The starting design is a nanobody that sits with its three CDR loops against several strands and nearby loops of its target, a cupin type-2 domain-containing protein from Carbonactinospora thermoautotrophica. Every structure and binding effect here is computed, not measured.

Target: MRDDPIVNLTDLVTAAPAERAVLWRLTGSPQLLANLVRLPAGDTVGEHRESSLDVLLLVVDGGGTATVDGHRHELTAGTLLLLPRGASRALHAGPTGLAYLTVHGHRAGGLQVGRPPADTPADPPRPPDR

Starting design: QVQLQESGGGLVQAGGSLRLSCAASGRTSSIFVMGWFRQAPGKEREFVTAIFWSVGSTNYADSVKGRFTISRDNAKNTAYLQMNSLKPEDTAVYYCAGAAIVEANDEEDYKYWGQGTQVTVSS

Here is the predicted structure of the unmutated complex.
Amino acid sequence: MRDDPIVNLTDLVTAAPAERAVLWRLTGSPQLLANLVRLPAGDTVGEHRESSLDVLLLVVDGGGTATVDGHRHELTAGTLLLLPRGASRALHAGPTGLAYLTVHGHRAGGLQVGRPPADTPADPPRPPDR
Amino acid sequence: QVQLQESGGGLVQAGGSLRLSCAASGRTSSIFVMGWFRQAPGKEREFVTAIFWSVGSTNYADSVKGRFTISRDNAKNTAYLQMNSLKPEDTAVYYCAGAAIVEANDEEDYKYWGQGTQVTVSS
């Protein structure tokens, strides 16, 4: 059953509790990763950046906004958005919540030959104190 | 806010095993991904492994594949790192980290961090 390469994203969203979660991931492809994500009403994914990979984002259900490099885009079911590598992005779910699929390539160390892992960040702030 | 606390570090002989725990408290529902990083003296902090909290998918650095296993207990809000076949080069401070974004590929994507636990592997 779970070996079937076909899934219905709408059915997955409908069956899931209305909670913040990754509802499904594509894990069987050597070239592609995909995540189906639920944000309940008013929830957010804070501003962040992907330096190496373009990301496709498809809204499956609900709506909200995406802010990409400071520019606000309305999201509704069926919206397809390209998030280019290096772009800053944040998501805000609307009053009915937001369910969306992301698709991108693997971050393969071999694709950046001669470079140390390009995703090695600066040291995080020391845990305070906080 | 989310607080993370590691435990289980210590001294172990090469070839030995240790199990680290990372207990999460606070608003733990904000976490999509729990990960482990490590930092050896004089080196940059590096990714070790991560687990997607709701679906259980895992990712491992090449240097630890086949030796380390990440797992989780959702009821206890705890992630575990089982480290087998330990080598002196595994000596490091191990940090538990939590990400509130799904594409958590880089250290900067992890918002929540523990204090770290020392693992020392002697020859």

Numbering is sequential along each chain, with no antibody scheme, and residues belong to the binder unless marked as the target's. CDR1 meets target R20 and the nonpolar patch beside it, CDR2 lies along target A21, V22 and R25, and CDR3 reaches from target R20 to the polar N35, E50 and T102. Each mutant is made from, and compared with, the best design so far, called the template.

## Mutant 1: F52→Y

Problem. F52 in CDR2 rests against target R25. Is predicted binding preserved, improved, or reduced following F52→Y?

Solution. Improved. The pose shifts, and Y52 keeps the packing while adding a hydrogen bond to target R25. Tyrosine probably suits this arginine by offering both a flat ring and a hydroxyl. This mutant becomes the template.

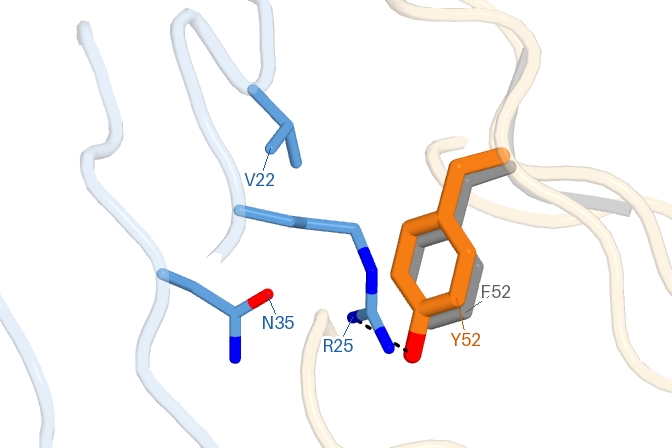
F52→Y near target V22, R25 and N35, with the old side chain gray, the new one orange and target residues blue. Only one of the repeated predictions is pictured each time, with dashes for its possible hydrogen bonds; the text follows the consensus of the predictions, so the two can differ.

## Mutant 2: N105→V

Problem. N105 in CDR3 only grazes target L33, E50, H104 and R107. Is the N105→V mutant predicted to bind worse?

Solution. No, about equally. V105 packs against target R107, but the binder moves and S29 loses its backbone hydrogen bond to target R20. The gain and loss may cancel. N105 stays.

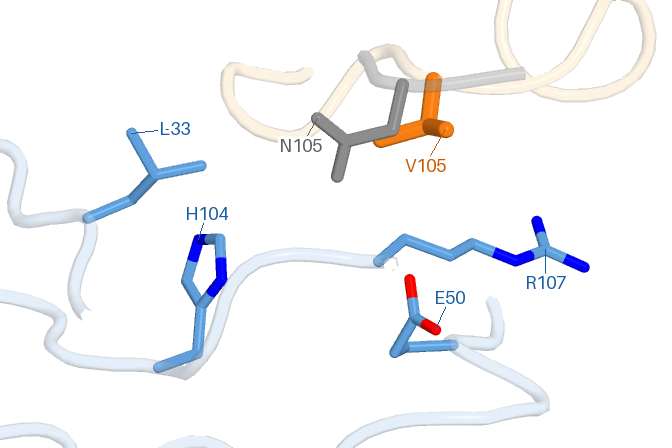
N105→V with target L33, E50, H104 and R107.

## Mutant 3: S57→D

Problem. S57 in CDR2 hydrogen-bonds to target R25. Would the S57→D mutant be expected to bind more weakly than the template, or more strongly?

Solution. Probably neither; roughly equal. D57 forms salt bridges with target R2 and R25 and packs against the latter. The cost of stripping water from charged groups may offset the attraction. The template is unchanged.

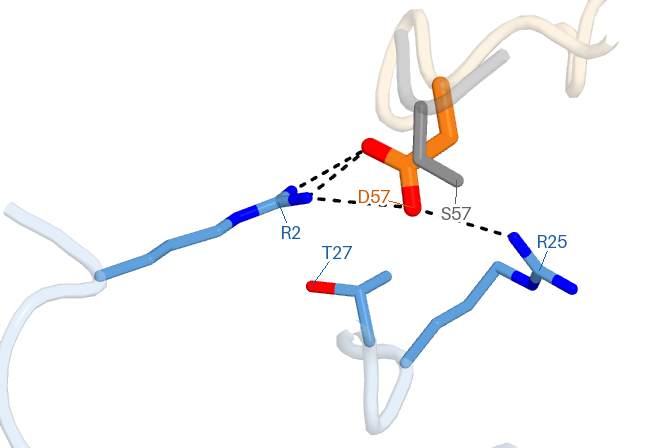
S57→D with target R2, R25 and T27.

## Mutant 4: A100→I

Problem. A100 in CDR3 hydrogen-bonds through its backbone to target R20. If the binder carried A100→I, would its predicted binding get stronger?

Solution. No, it would weaken instead. The backbone bond survives, but isoleucine adds no packing, and the shifted pose brings D109 close to target E50. Repulsion between these acids may explain the loss. A100 stays.

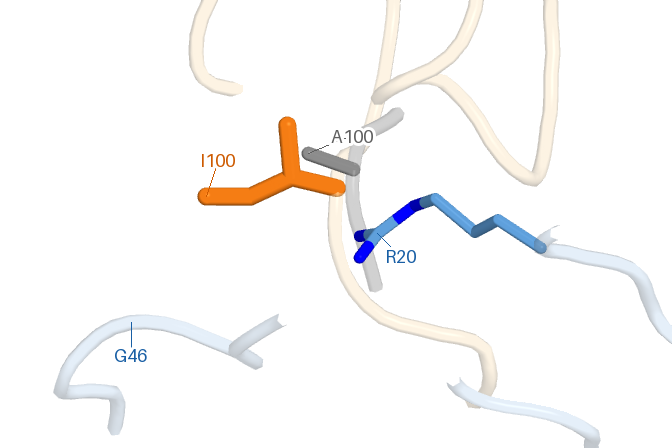
A100→I with target R20 and G46.

## Mutant 5: F32→Q, V55→W, N59→Y

Problem. F32 in CDR1 packs against target R20, A21, V22 and V37. In CDR2, V55 touches target V22, L23 and R25, while N59 just brushes target R25. How does predicted binding respond to F32→Q, V55→W and N59→Y together?

Solution. It is greatly reduced, and no reliable binding geometry emerges. Glutamine may cover the nonpolar patch poorly, or the larger rings may crowd CDR2, but the effects cannot be separated. None is kept.

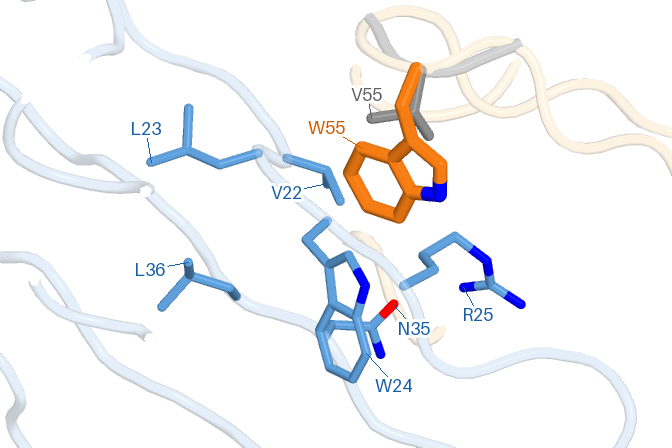
V55→W, with the mutant laid onto the earlier design's pose, near target V22, L23, W24 and R25.

## Mutant 6: F32→L, S57→N, E103→D

Problem. F32 covers the patch around target V22, and S57 bonds to target R25. E103 in CDR3 hydrogen-bonds to target T102 and lies against target H104. Is a mutant with F32→L, S57→N and E103→D predicted to bind worse?

Solution. Yes, far worse, and it cannot be placed on the target with confidence. Although conservative, the substitutions shrink a hydrophobic side chain and shorten an acid's reach. Either could matter, as could N57. All are discarded.

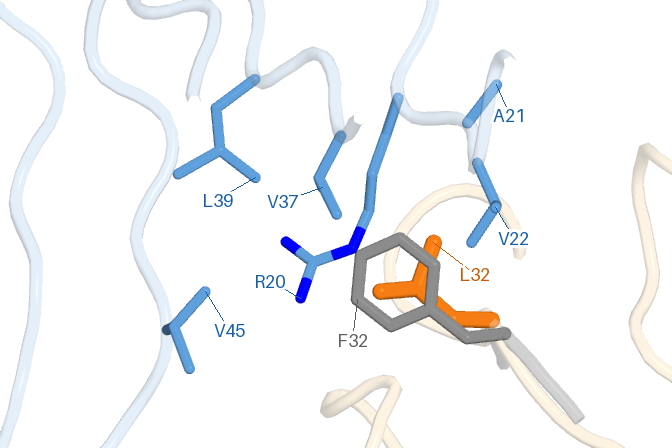
F32→L with target R20, A21, V22 and V37.

## Mutant 7: E103→L

Problem. E103 contacts target T102 and H104. With E103→L alone, is binding expected to be weaker or stronger?

Solution. Much weaker, most likely, with no dependable pose. Leucine cannot replace the hydrogen bond to target T102, which suggests that this spot needs a polar group. Glutamate's length may also count, though the aspartate in mutant 6 came with other substitutions. E103 stays.

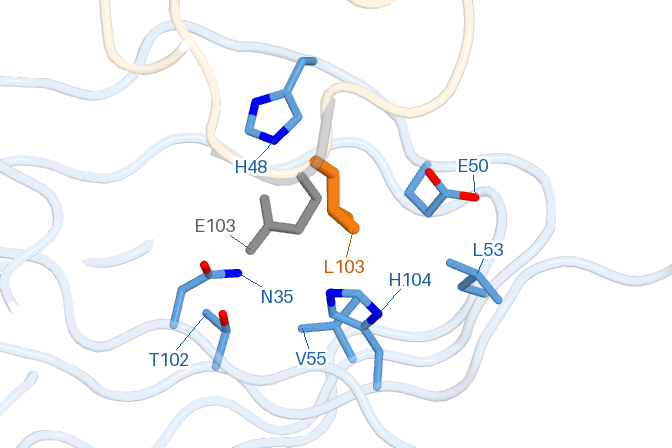
E103→L with target N35, H48, T102 and H104.

## Mutant 8: K111→Y

Problem. K111 in CDR3 has no lasting contact with the target. Would K111→Y strengthen predicted binding?

Solution. No, it would weaken it. The pose shifts and Y111 touches target P127, in the proline-rich tail. A contact with a probably flexible segment may be worth little, but that does not explain the decline. K111 stays.

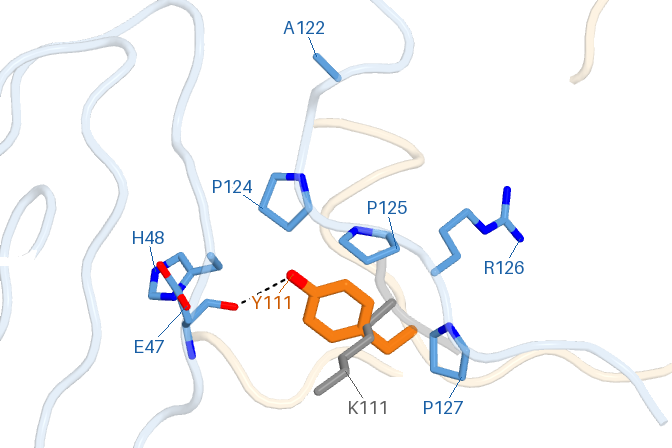
K111→Y with target E47, H48, R126 and P127.

## Mutant 9: S30→D

Problem. S30 in CDR1 makes a backbone hydrogen bond to target R20. Does S30→D preserve, improve, or reduce predicted binding?

Solution. It improves it. In a shifted pose, D30 retains the backbone bond and adds a salt bridge to the same arginine. The complementary charge plausibly reinforces the existing contact. This mutant becomes the template.

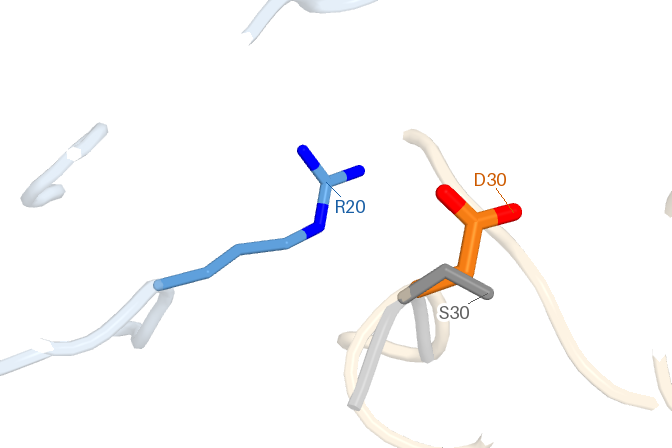
S30→D beside target R20, with the old binder laid onto the new pose.

## Mutant 10: S57→D

Problem. S57 still hydrogen-bonds to target R25. With D30 now in place, is the S57→D mutant predicted to bind worse?

Solution. No, about equally. D57 again pairs with target R2 and R25, and again the attraction seems only to repay its costs. The template keeps S57.

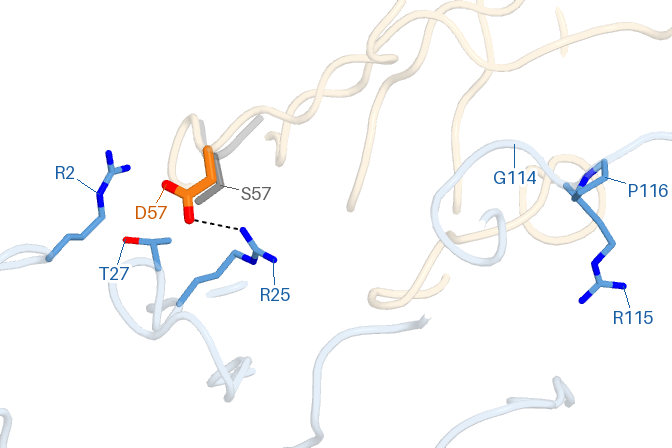
S57→D with target R2, R25, T27 and R115.

## Mutant 11: S57→D, T58→G, V102→P

Problem. S57 bonds to target R25, T58 has no stable contact, and V102 in CDR3 packs against target V22, N35 and V37. Would combining S57→D, T58→G and V102→P make predicted binding weaker or stronger?

Solution. Stronger, most likely. D57 forms a salt bridge with target R25, while G58 makes no steady contact. P102 packs against target V37 and V45, and its backbone hydrogen-bonds to target N35. As the binder resettles, E103 gains packing on target T102, while V55 leaves target V22 and N105 leaves target R107.

Proline may stiffen CDR3 in a useful shape, and glycine may let CDR2 adjust. S57→D alone makes little difference, but neither companion is tested singly, so the credit goes to the set. All three enter the template.

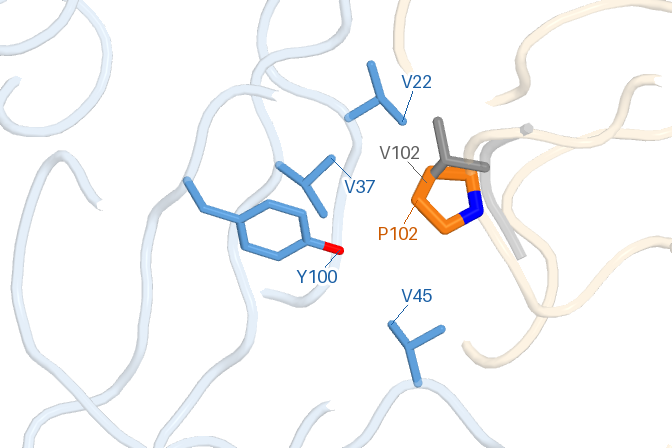
V102→P with target V22, V37, V45 and Y100, the old binder laid onto the new pose.

## Mutant 12: A104→V

Problem. A104 in CDR3 makes no persistent contact with the target. If the binder carried A104→V, would its predicted binding get stronger?

Solution. Yes, it would. Yet V104 has no persistent contact either, and the shifted pose loses the salt bridge between D30 and target R20. The contacts do not explain the gain; valine may influence the loop's shape. This mutant becomes the template.

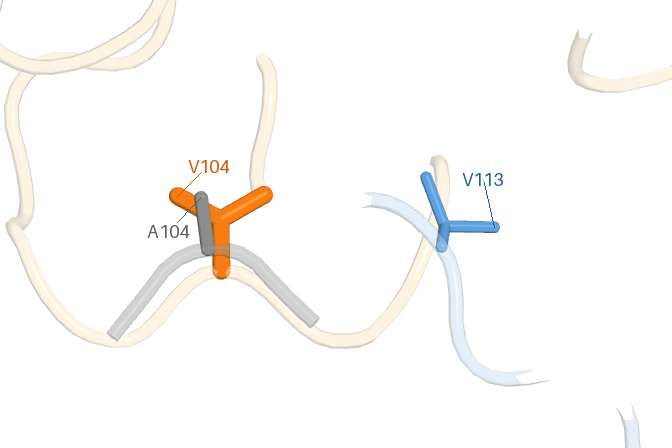
A104→V with target V113.

## Mutant 13: D30→E

Problem. D30 now holds target R20 through its backbone alone. Is predicted binding preserved, improved, or reduced following D30→E?

Solution. Preserved. E30 keeps the backbone bond without restoring the salt bridge, and D106 gains packing against target R107. With neither acid paired in this setting, side-chain length appears to matter little. D30 stays.

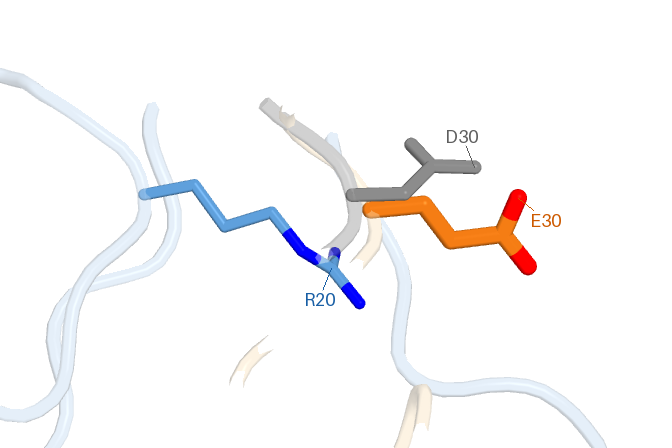
D30→E beside target R20.

## Mutant 14: S54→K

Problem. S54 in CDR2 sits against target A21 and hydrogen-bonds to the backbone of target V22. Is the S54→K mutant predicted to bind worse?

Solution. Yes, far worse. K54 packs against target E19 and A21 and forms a salt bridge with target E19, but the backbone bond is gone. A short hydroxyl side chain apparently fits this strand better than a long, charged one. S54 stays.

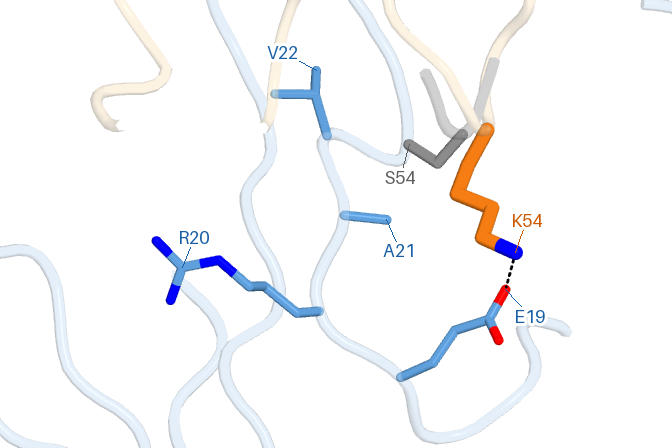
S54→K with target E19, R20, A21 and V22.

## Mutant 15: Y52→L

Problem. Y52 packs against target V22 and R25. Would the Y52→L mutant be expected to bind more weakly or more strongly?

Solution. Much more weakly, most likely. L52 keeps target V22 but trades target R25 for P116, A118 and D119 in the target's tail. V33 and A50 also meet target P116. Meanwhile D30 loses its bond to target R20, and F32 slips off target A21 and V22 while gaining target L39. An aromatic ring against target R25, which both phenylalanine and tyrosine supply, seems to hold the binder in register. Y52 stays.

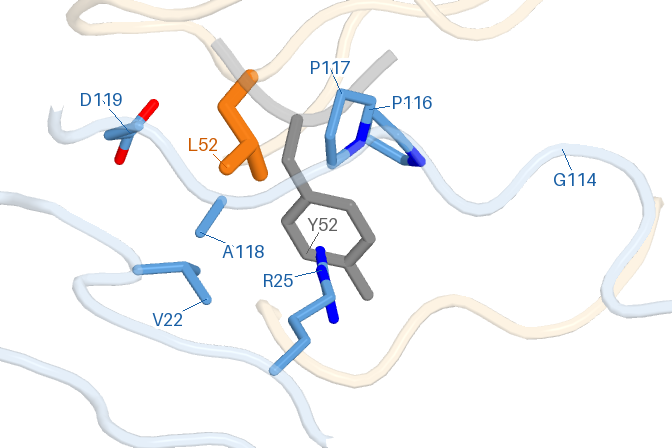
Y52→L with target V22, R25, P116, A118 and D119.

## What the target wants

The best design is mutant 12, carrying S30→D, F52→Y, S57→D, T58→G, V102→P and A104→V. Its interface is confidently modelled, and it is predicted to bind far better than the starting design.

Final design: QVQLQESGGGLVQAGGSLRLSCAASGRTSDIFVMGWFRQAPGKEREFVTAIYWSVGDGNYADSVKGRFTISRDNAKNTAYLQMNSLKPEDTAVYYCAGAAIPEVNDEEDYKYWGQGTQVTVSS

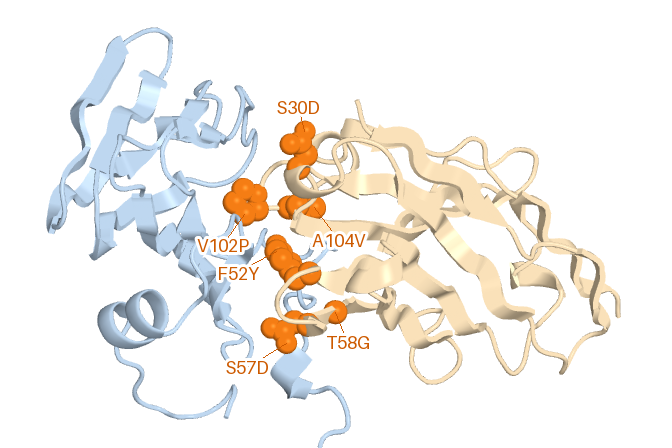
The whole final complex, with the target pale blue, the binder pale orange and side chains that differ from the start as orange spheres.

The predictions favor an aromatic residue at 52, preferably tyrosine, against target R25; a small hydrogen-bonding serine at 54 beside the backbone of target V22; and glutamate at 103 reaching target T102. Target R20 is held by the backbones of S29, D30 and A100, with an acid favored at 30 and alanine preferred to isoleucine at 100.

Nonpolar packing comes from F32 on target A21, V22 and V37, V55 on target L23, I101 and P102 on target V45, and framework F37 on target V113. F32 and V55 look worth keeping, although they are only changed in combinations. P102 is favored together with D57 and G58, and V104 helps for reasons that remain unclear.

The predictions argue against leucine at 52 or 103, lysine at 54 and tyrosine at 111. Acids near target E50 also deserve caution, though the final design tolerates D109 there. A new salt bridge or a contact with the target's tail is no assurance of better predicted binding, especially when it displaces an established hydrogen bond.